Antibody variants against ribosomal protein bL12

The starting design is an antibody Fv that sits across a loop and its flanking helices on large ribosomal subunit protein bL12 of Rickettsia felis. All structures and binding effects described here are computed, not measured.

Target: MADLAKIEEQLSSLTLMQAAELVKMLEEKWGVSAAAPVAVAAAGAAAPAAEAAAEKTEFEIVLMAAGDKKVEVIKVVKDITGLGLIEAKKLVDEAPKPMKSNVKKAEAEEIKGKLEAAGAKVELK

Starting design: VH: QVQLVQSGAEVKKPGSSVKVSCKASGYTYTYLQISWVRQAPGQGLEYLGYIVFEFGDTNYNEKFKGRVTITADKSTSTAYMELSSLRSEDTAVYYCARRGGDIPEGDGSEVWGQGTMVTVSS VL: DVVMTQSPLSLPVTLGQPASISCRSSQSLVDDDIPTDVNWFQQRPGQSPRRLIYKTSNRDSGVPDRFSGSGSGTDFTLKISRVEAEDVGVYYCMQDSQDSWTFGQGTKLEIK

Backbone model:
């Protein structure tokens, strides 16, 4: 059983040249084109109110409050946003703030868990 | 895949300016902090500054204060670094980099652009 | 201003032997109980830099376990337990003080 988080980490360490090469290898092995899915996302379809029952596949992580352990929350925010320390402190001080968008459910729940363990209040929207 | 793709090589005369672009793609985070680093031929890495797209916050290496301007266009996910009053010692490869986080699931990979060679000669 | 000083600047190493690169900062690197964030980068010939080590001792994703980092205060070390041919390149330490990056001069590792 593949550990998707570990695989993502390894892929994210690649240079642009290495990533392009890996994509070509996978395209050959799987018989697919990496470019094929893009057209659906570009449709720009509005989500009418009538679709409220559809299960969400992507979430927005919103930091609502830092709680009593602000330094611990800043460390976690720095890690998940990639912001430097000064900018991460700013984000935490200005909560509520969105931190990450278009995140799959499993990753969103994991990040929410880490922030809540540090003392933050978090919503997934 | 997180990717940073930079504009192509440039040849410039002393006293002019150069503007290098860095387009980011393939990520899911709300905030984008892009740093700029250069490397003269045969030399080490030298930090120029950063921008955070959503805040507009910038930071500049004091050595380049007054000559470097870093801007961003959030709608195209593109950062720009402009260096003015060019001299021959500004000949270098210019890199953009996305600051990496410390936890893999936090979209934490540090990513560097391919580099943009800027040559300043008479 | 913080200065990062690397030693040695040139490091010829026999294949299969260990290598060690030292980096010293001019100031202690602690900010509001958030300790040292010294990073190590590898730049292979003709490539962009690649982060190997973050927060002094943590290996980045995909970095072989023969690379290790250590240190505290002002003294930091990158070690390669057994040098391989692919390890040729220039190694930089970097500190991230107040979101400003300061690089060491670089250490060129070569197989002798």

H: and L: mark the antibody's heavy and light chains, unprefixed residues belong to the target, and numbering runs sequentially along each chain. H:Y31 lies against L83, L91, P98 and M99, while L:D99 hydrogen-bonds to the backbone of L85, I86 and E87, where a helix begins. Salt bridges surround this core. Each variant is compared with the reference, the best design so far.

1. What happens with H:R99S and L:D33W together? Prediction: the pair is harmless but no better, so the reference stays. The tryptophan reaches V71, I74, L85 and K89, while the serine gives up most contact with the loop from G82 to G84. Gain and loss may cancel.

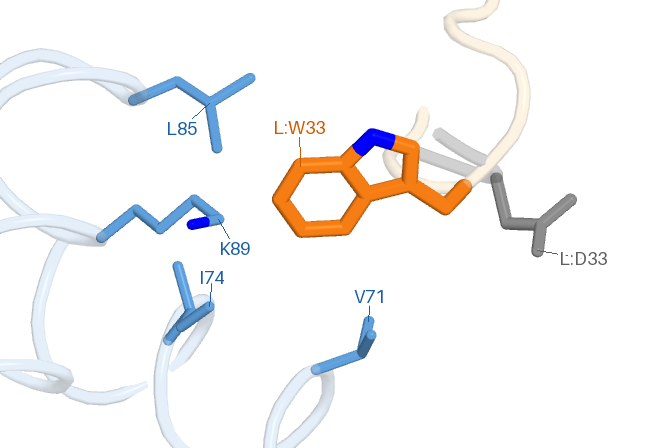
L:D33W beside V71, I74, L85 and K89, with the old side chain gray, the new one orange and target residues blue. Each close-up shows one of several predicted models, with close polar atoms joined by dashes; the description keeps to bonds found in a majority of the models.

2. How do H:D57W and H:I103T fare? Prediction: they are far inferior by the score and are dropped. The tryptophan rests on E87 and K90 but cannot keep aspartate's salt bridge to K90. The threonine gains contact with D79, and H:Y31 loses P98. Either loss could matter, and neither mutation can be blamed alone.

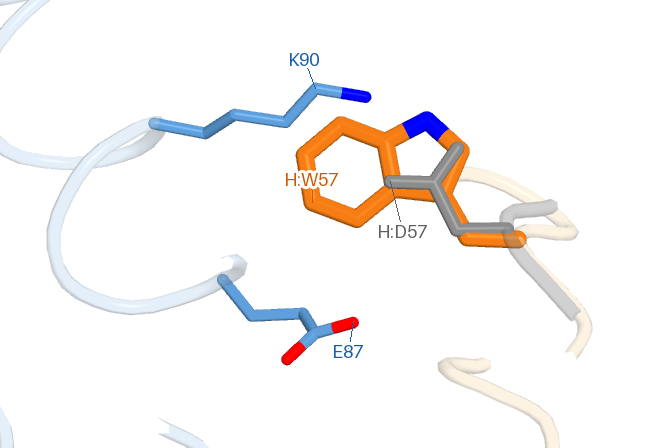
H:D57W with E87 and K90.

3. What about two arginines in the third heavy-chain loop, H:I103R and H:P104R? Prediction: affinity is essentially unchanged, and the reference stands. H:R103 finds no lasting partner. H:R104 pairs with E107 but also approaches K100 and K114, whose positive charges may offset the attraction.

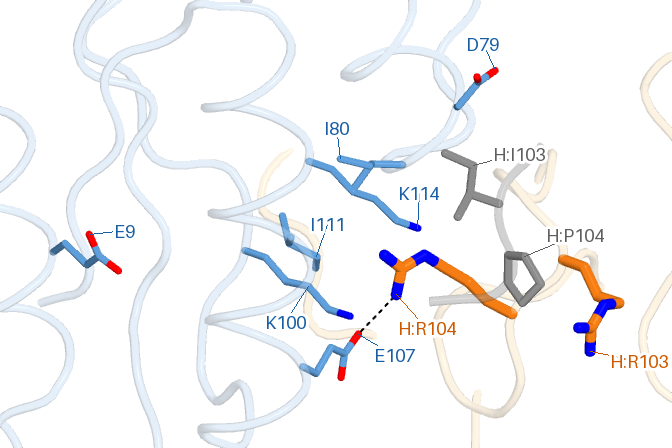
H:I103R and H:P104R, with target residues including D79, K100, E107 and K114.

4. Does reversing a charge with H:D102R matter? Prediction: it is helpful, and this variant becomes the reference. The aspartate presses against the likewise negative D79, whereas the new residue forms a backbone-to-backbone hydrogen bond with it. Relief of repulsion is a likely explanation.

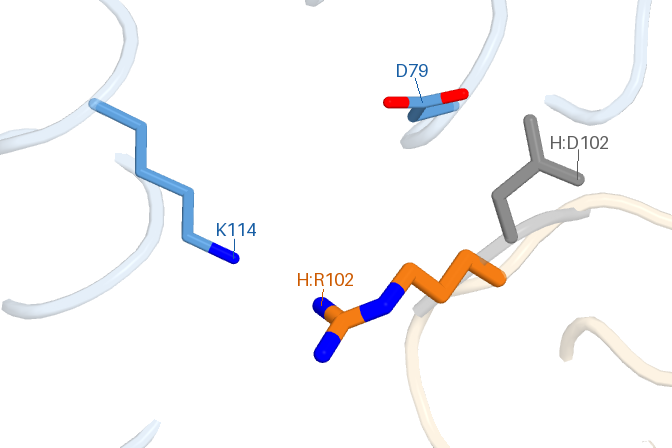
H:D102R with D79 and K114, the old binder overlaid on the new pose.

5. What does L:D99G do? Prediction: it probably reduces affinity and is not kept. Glycine loses the hydrogen bonds to the backbone of L85, I86 and E87 and only grazes I86. Aspartate suits the exposed amide groups at the start of a helix, which may explain the difference.

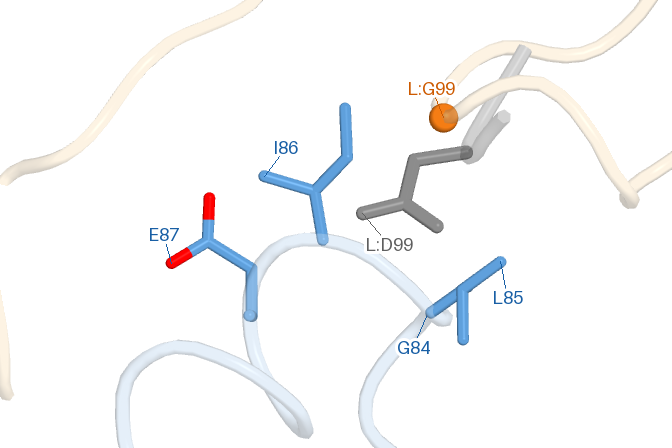
L:D99G with G84, L85, I86 and E87.

6. And if H:Y31F accompanies L:D99G? Prediction: the combination is very harmful, so the reference holds. Phenylalanine keeps the hydrophobic contacts but lacks the hydroxyl to bond with the P98 backbone. The pose shifts, perhaps because two sets of backbone anchors disappear at once.

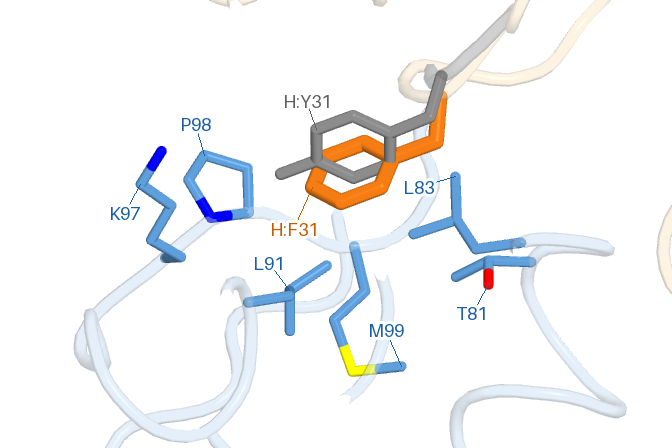
H:Y31F among T81, L83, L91, K97, P98 and M99.

7. Where do H:G100I and L:D31Y leave the design? Prediction: slightly superior by the score, with both carried forward. The tyrosine extends contact from L85 to I86, while H:I100, like the glycine, only brushes G82. Covering more hydrophobic surface plausibly helps, although the mutations are not tested separately.

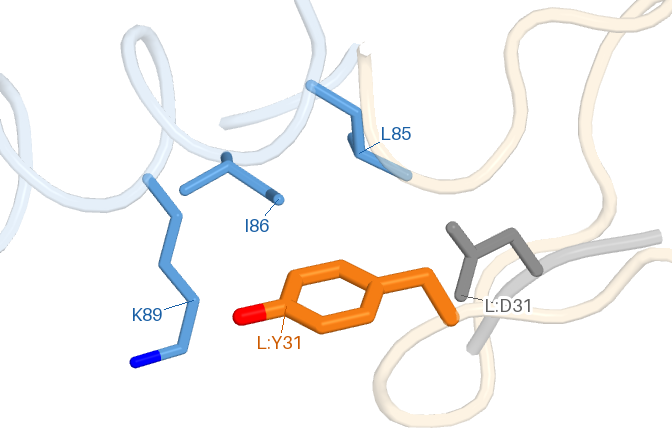
L:D31Y with L85, I86 and K89.

8. How does L:I34Q compare? Prediction: it is expected to reduce affinity, and isoleucine stays. Isoleucine touches V71, I74, K75 and L85, whereas glutamine keeps only K75. A polar amide seems a poor match for this largely hydrophobic patch.

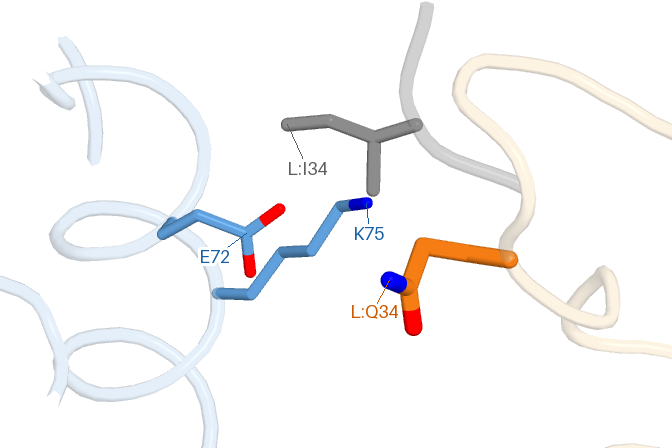
L:I34Q with E72 and K75, the old binder overlaid on the new pose.

9. What comes of combining H:D57T, H:R99E and H:P104R? Prediction: a slight enhancement of affinity, and all three enter the reference. H:T57 gives up the K90 salt bridge but replaces repulsion from E87 with a hydrogen bond. H:E99 removes a positive charge near K78, and H:R104 trades proline's contacts with E107 and I111 for a salt bridge to E110. Better charge matching may underlie the shared gain.

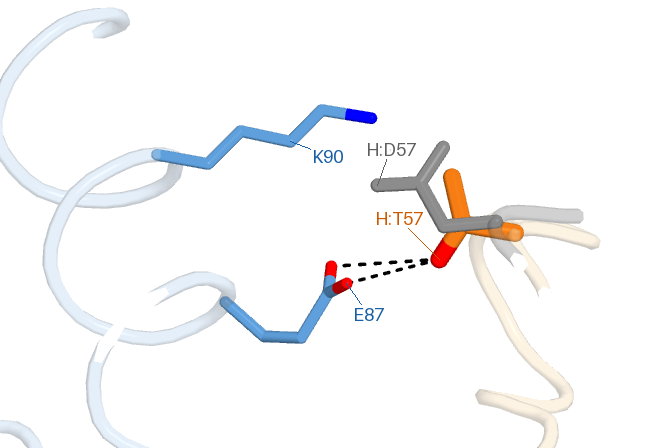
H:D57T with E87 and K90.

10. What is the effect of H:Y31V alone? Prediction: it is harmful and is set aside. Valine still touches L83 and M99 but loses T81, L91 and P98, including the backbone hydrogen bond. It appears too short to fill the tyrosine's place in this pose.

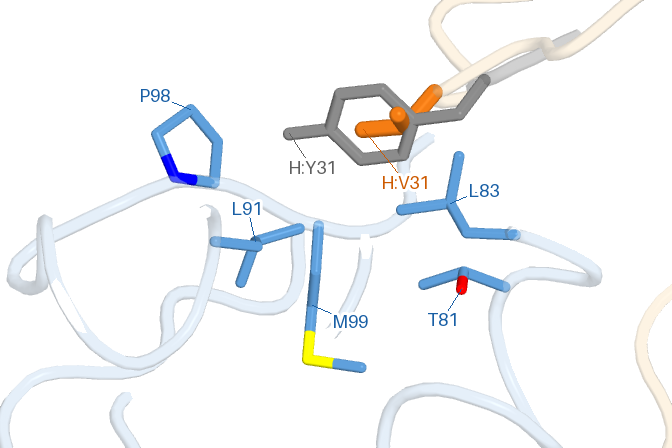
H:Y31V among T81, L83, L91, P98 and M99.

11. What if H:Y31V comes with H:Q33N and L:D32Y? Prediction: by the score, this variant is far inferior to the reference, which remains. The pose shifts, and valine leaves the hydrophobic patch for K100. The shorter H:N33 bonds to the backbone of G82 instead of G84, and L:Y32 touches L85 and K89 without the former salt bridge. These disruptions may add up.

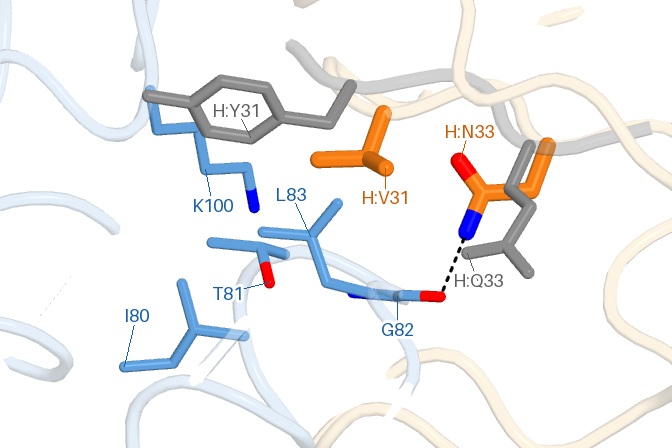
H:Y31V and H:Q33N with I80, T81, G82, L83 and K100, the old binder overlaid on the new pose.

12. How does the design respond to H:T30S, H:Y31I and L:D99Y? Prediction: the set is harmless, though not adopted. L:Y99 touches I86 without aspartate's hydrogen bonds, and the bond to P98 also goes. In a shifted pose, however, H:S30 bonds to I80 and K100, H:I31 to T81, and H:Y27 to K104 and E107. This alternative network may compensate.

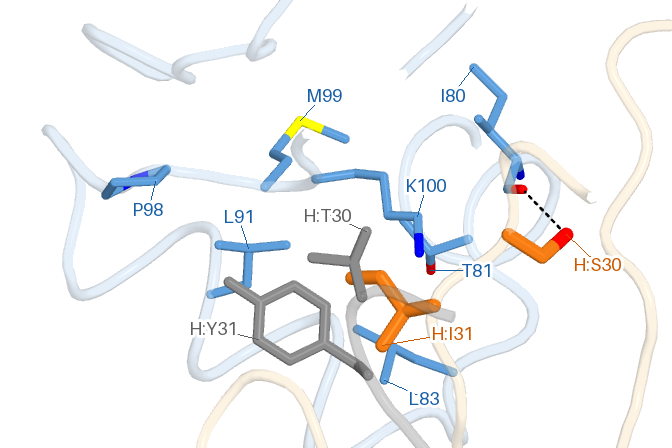
H:Y31I and H:T30S, with target residues including I80, T81, L83 and K100.

13. What follows from H:F55K? Prediction: little change in affinity, so phenylalanine stays. The ring's contacts with E87, K90 and L91 give way to a salt bridge with E94, close to the positive K97. Apparently a charge pair can stand in for packing here.

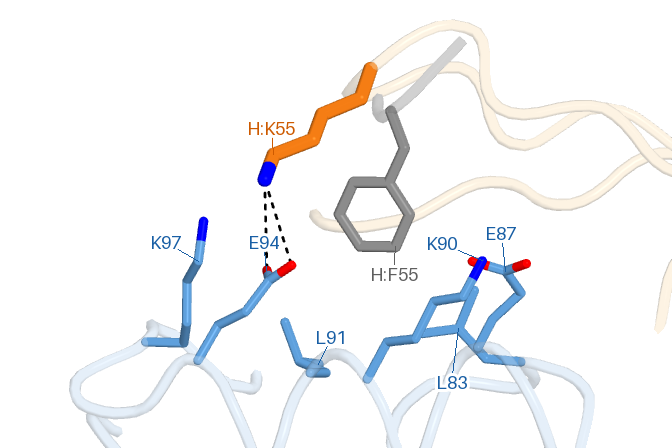
H:F55K with L83, E87, K90, L91, E94 and K97.

14. Does the choice of positive residue matter in H:R102K? Prediction: the swap is harmless, and the reference keeps arginine. Lysine preserves the backbone hydrogen bond, packing and salt bridge that arginine now makes with D79, suggesting that either residue serves.

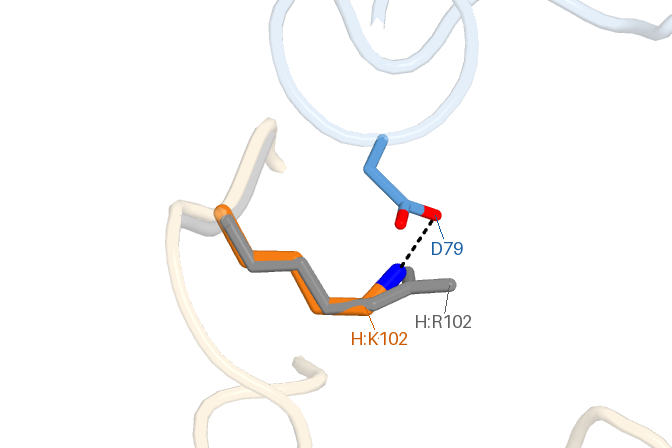
H:R102K beside D79.

15. What do H:F55V and H:G101T bring? Prediction: a large reduction in affinity, and neither is retained. Valine loses the ring's contacts with E87, K90 and L91 and, unlike lysine, finds no substitute. Threonine presses on D79, I80 and T81, which glycine only skims, while neighboring H:R102 loses its backbone bond to D79. Either mutation could be responsible.

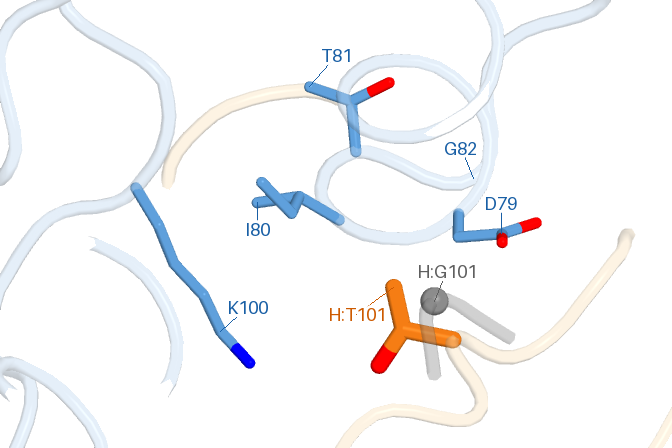
H:G101T with D79, I80, T81, G82 and K100.

16. How do H:F55Y, H:R102G and H:R104S perform together? Prediction: they are inferior by the score and are left out. The tyrosine makes only glancing contacts where phenylalanine packs. Glycine keeps the backbone bond to D79 and serine hydrogen-bonds to E110, but both salt bridges vanish. Looser packing and lost charge pairs may each contribute.

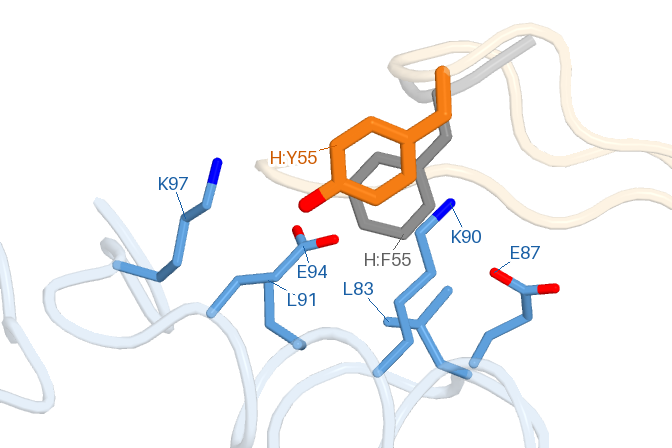
H:F55Y with L83, E87, K90, L91, E94 and K97.

The best design overall is variant 9, carrying H:D57T, H:R99E, H:G100I, H:D102R, H:P104R and L:D31Y. It is far superior to the start by the score, and its interface is predicted with confidence.

Final design: VH: QVQLVQSGAEVKKPGSSVKVSCKASGYTYTYLQISWVRQAPGQGLEYLGYIVFEFGTTNYNEKFKGRVTITADKSTSTAYMELSSLRSEDTAVYYCAREIGRIREGDGSEVWGQGTMVTVSS VL: DVVMTQSPLSLPVTLGQPASISCRSSQSLVYDDIPTDVNWFQQRPGQSPRRLIYKTSNRDSGVPDRFSGSGSGTDFTLKISRVEAEDVGVYYCMQDSQDSWTFGQGTKLEIK

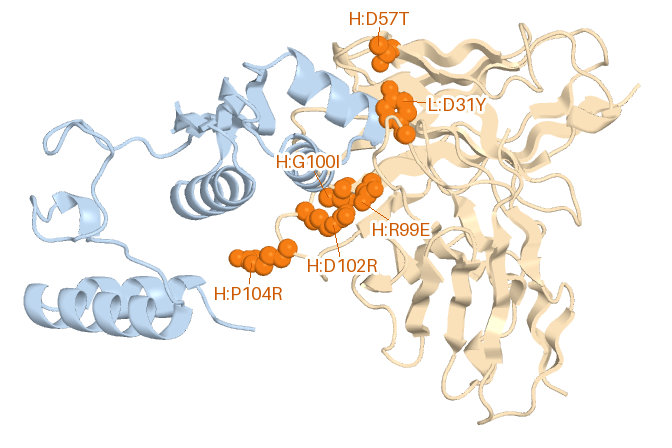
The final complex, with the target pale blue, the binder pale orange and side chains that differ from the start as orange spheres.

What, then, does this target want from a binder? At the center, the predictions favor tyrosine at H:31, covering L83, L91 and M99 while bonding to the P98 backbone, and probably aspartate at L:99, holding the backbone of L85 and I86. The one variant that replaces both without a predicted cost sits in a different pose. Nearby, they favor hydrophobic cover for V71, L85 and I86, supplied by L:I34 and, less certainly, L:Y31.

Around the rim, the predictions favor matched charges, most clearly arginine or lysine at H:102 facing D79. H:T57 beside E87 and H:R104 beside E110 are supported only as part of a group, and H:55 accepts either phenylalanine or lysine. They disfavor an acid at H:102, glutamine at L:34, valine at H:31, and combinations that give up backbone hydrogen bonds or salt bridges with too little in return.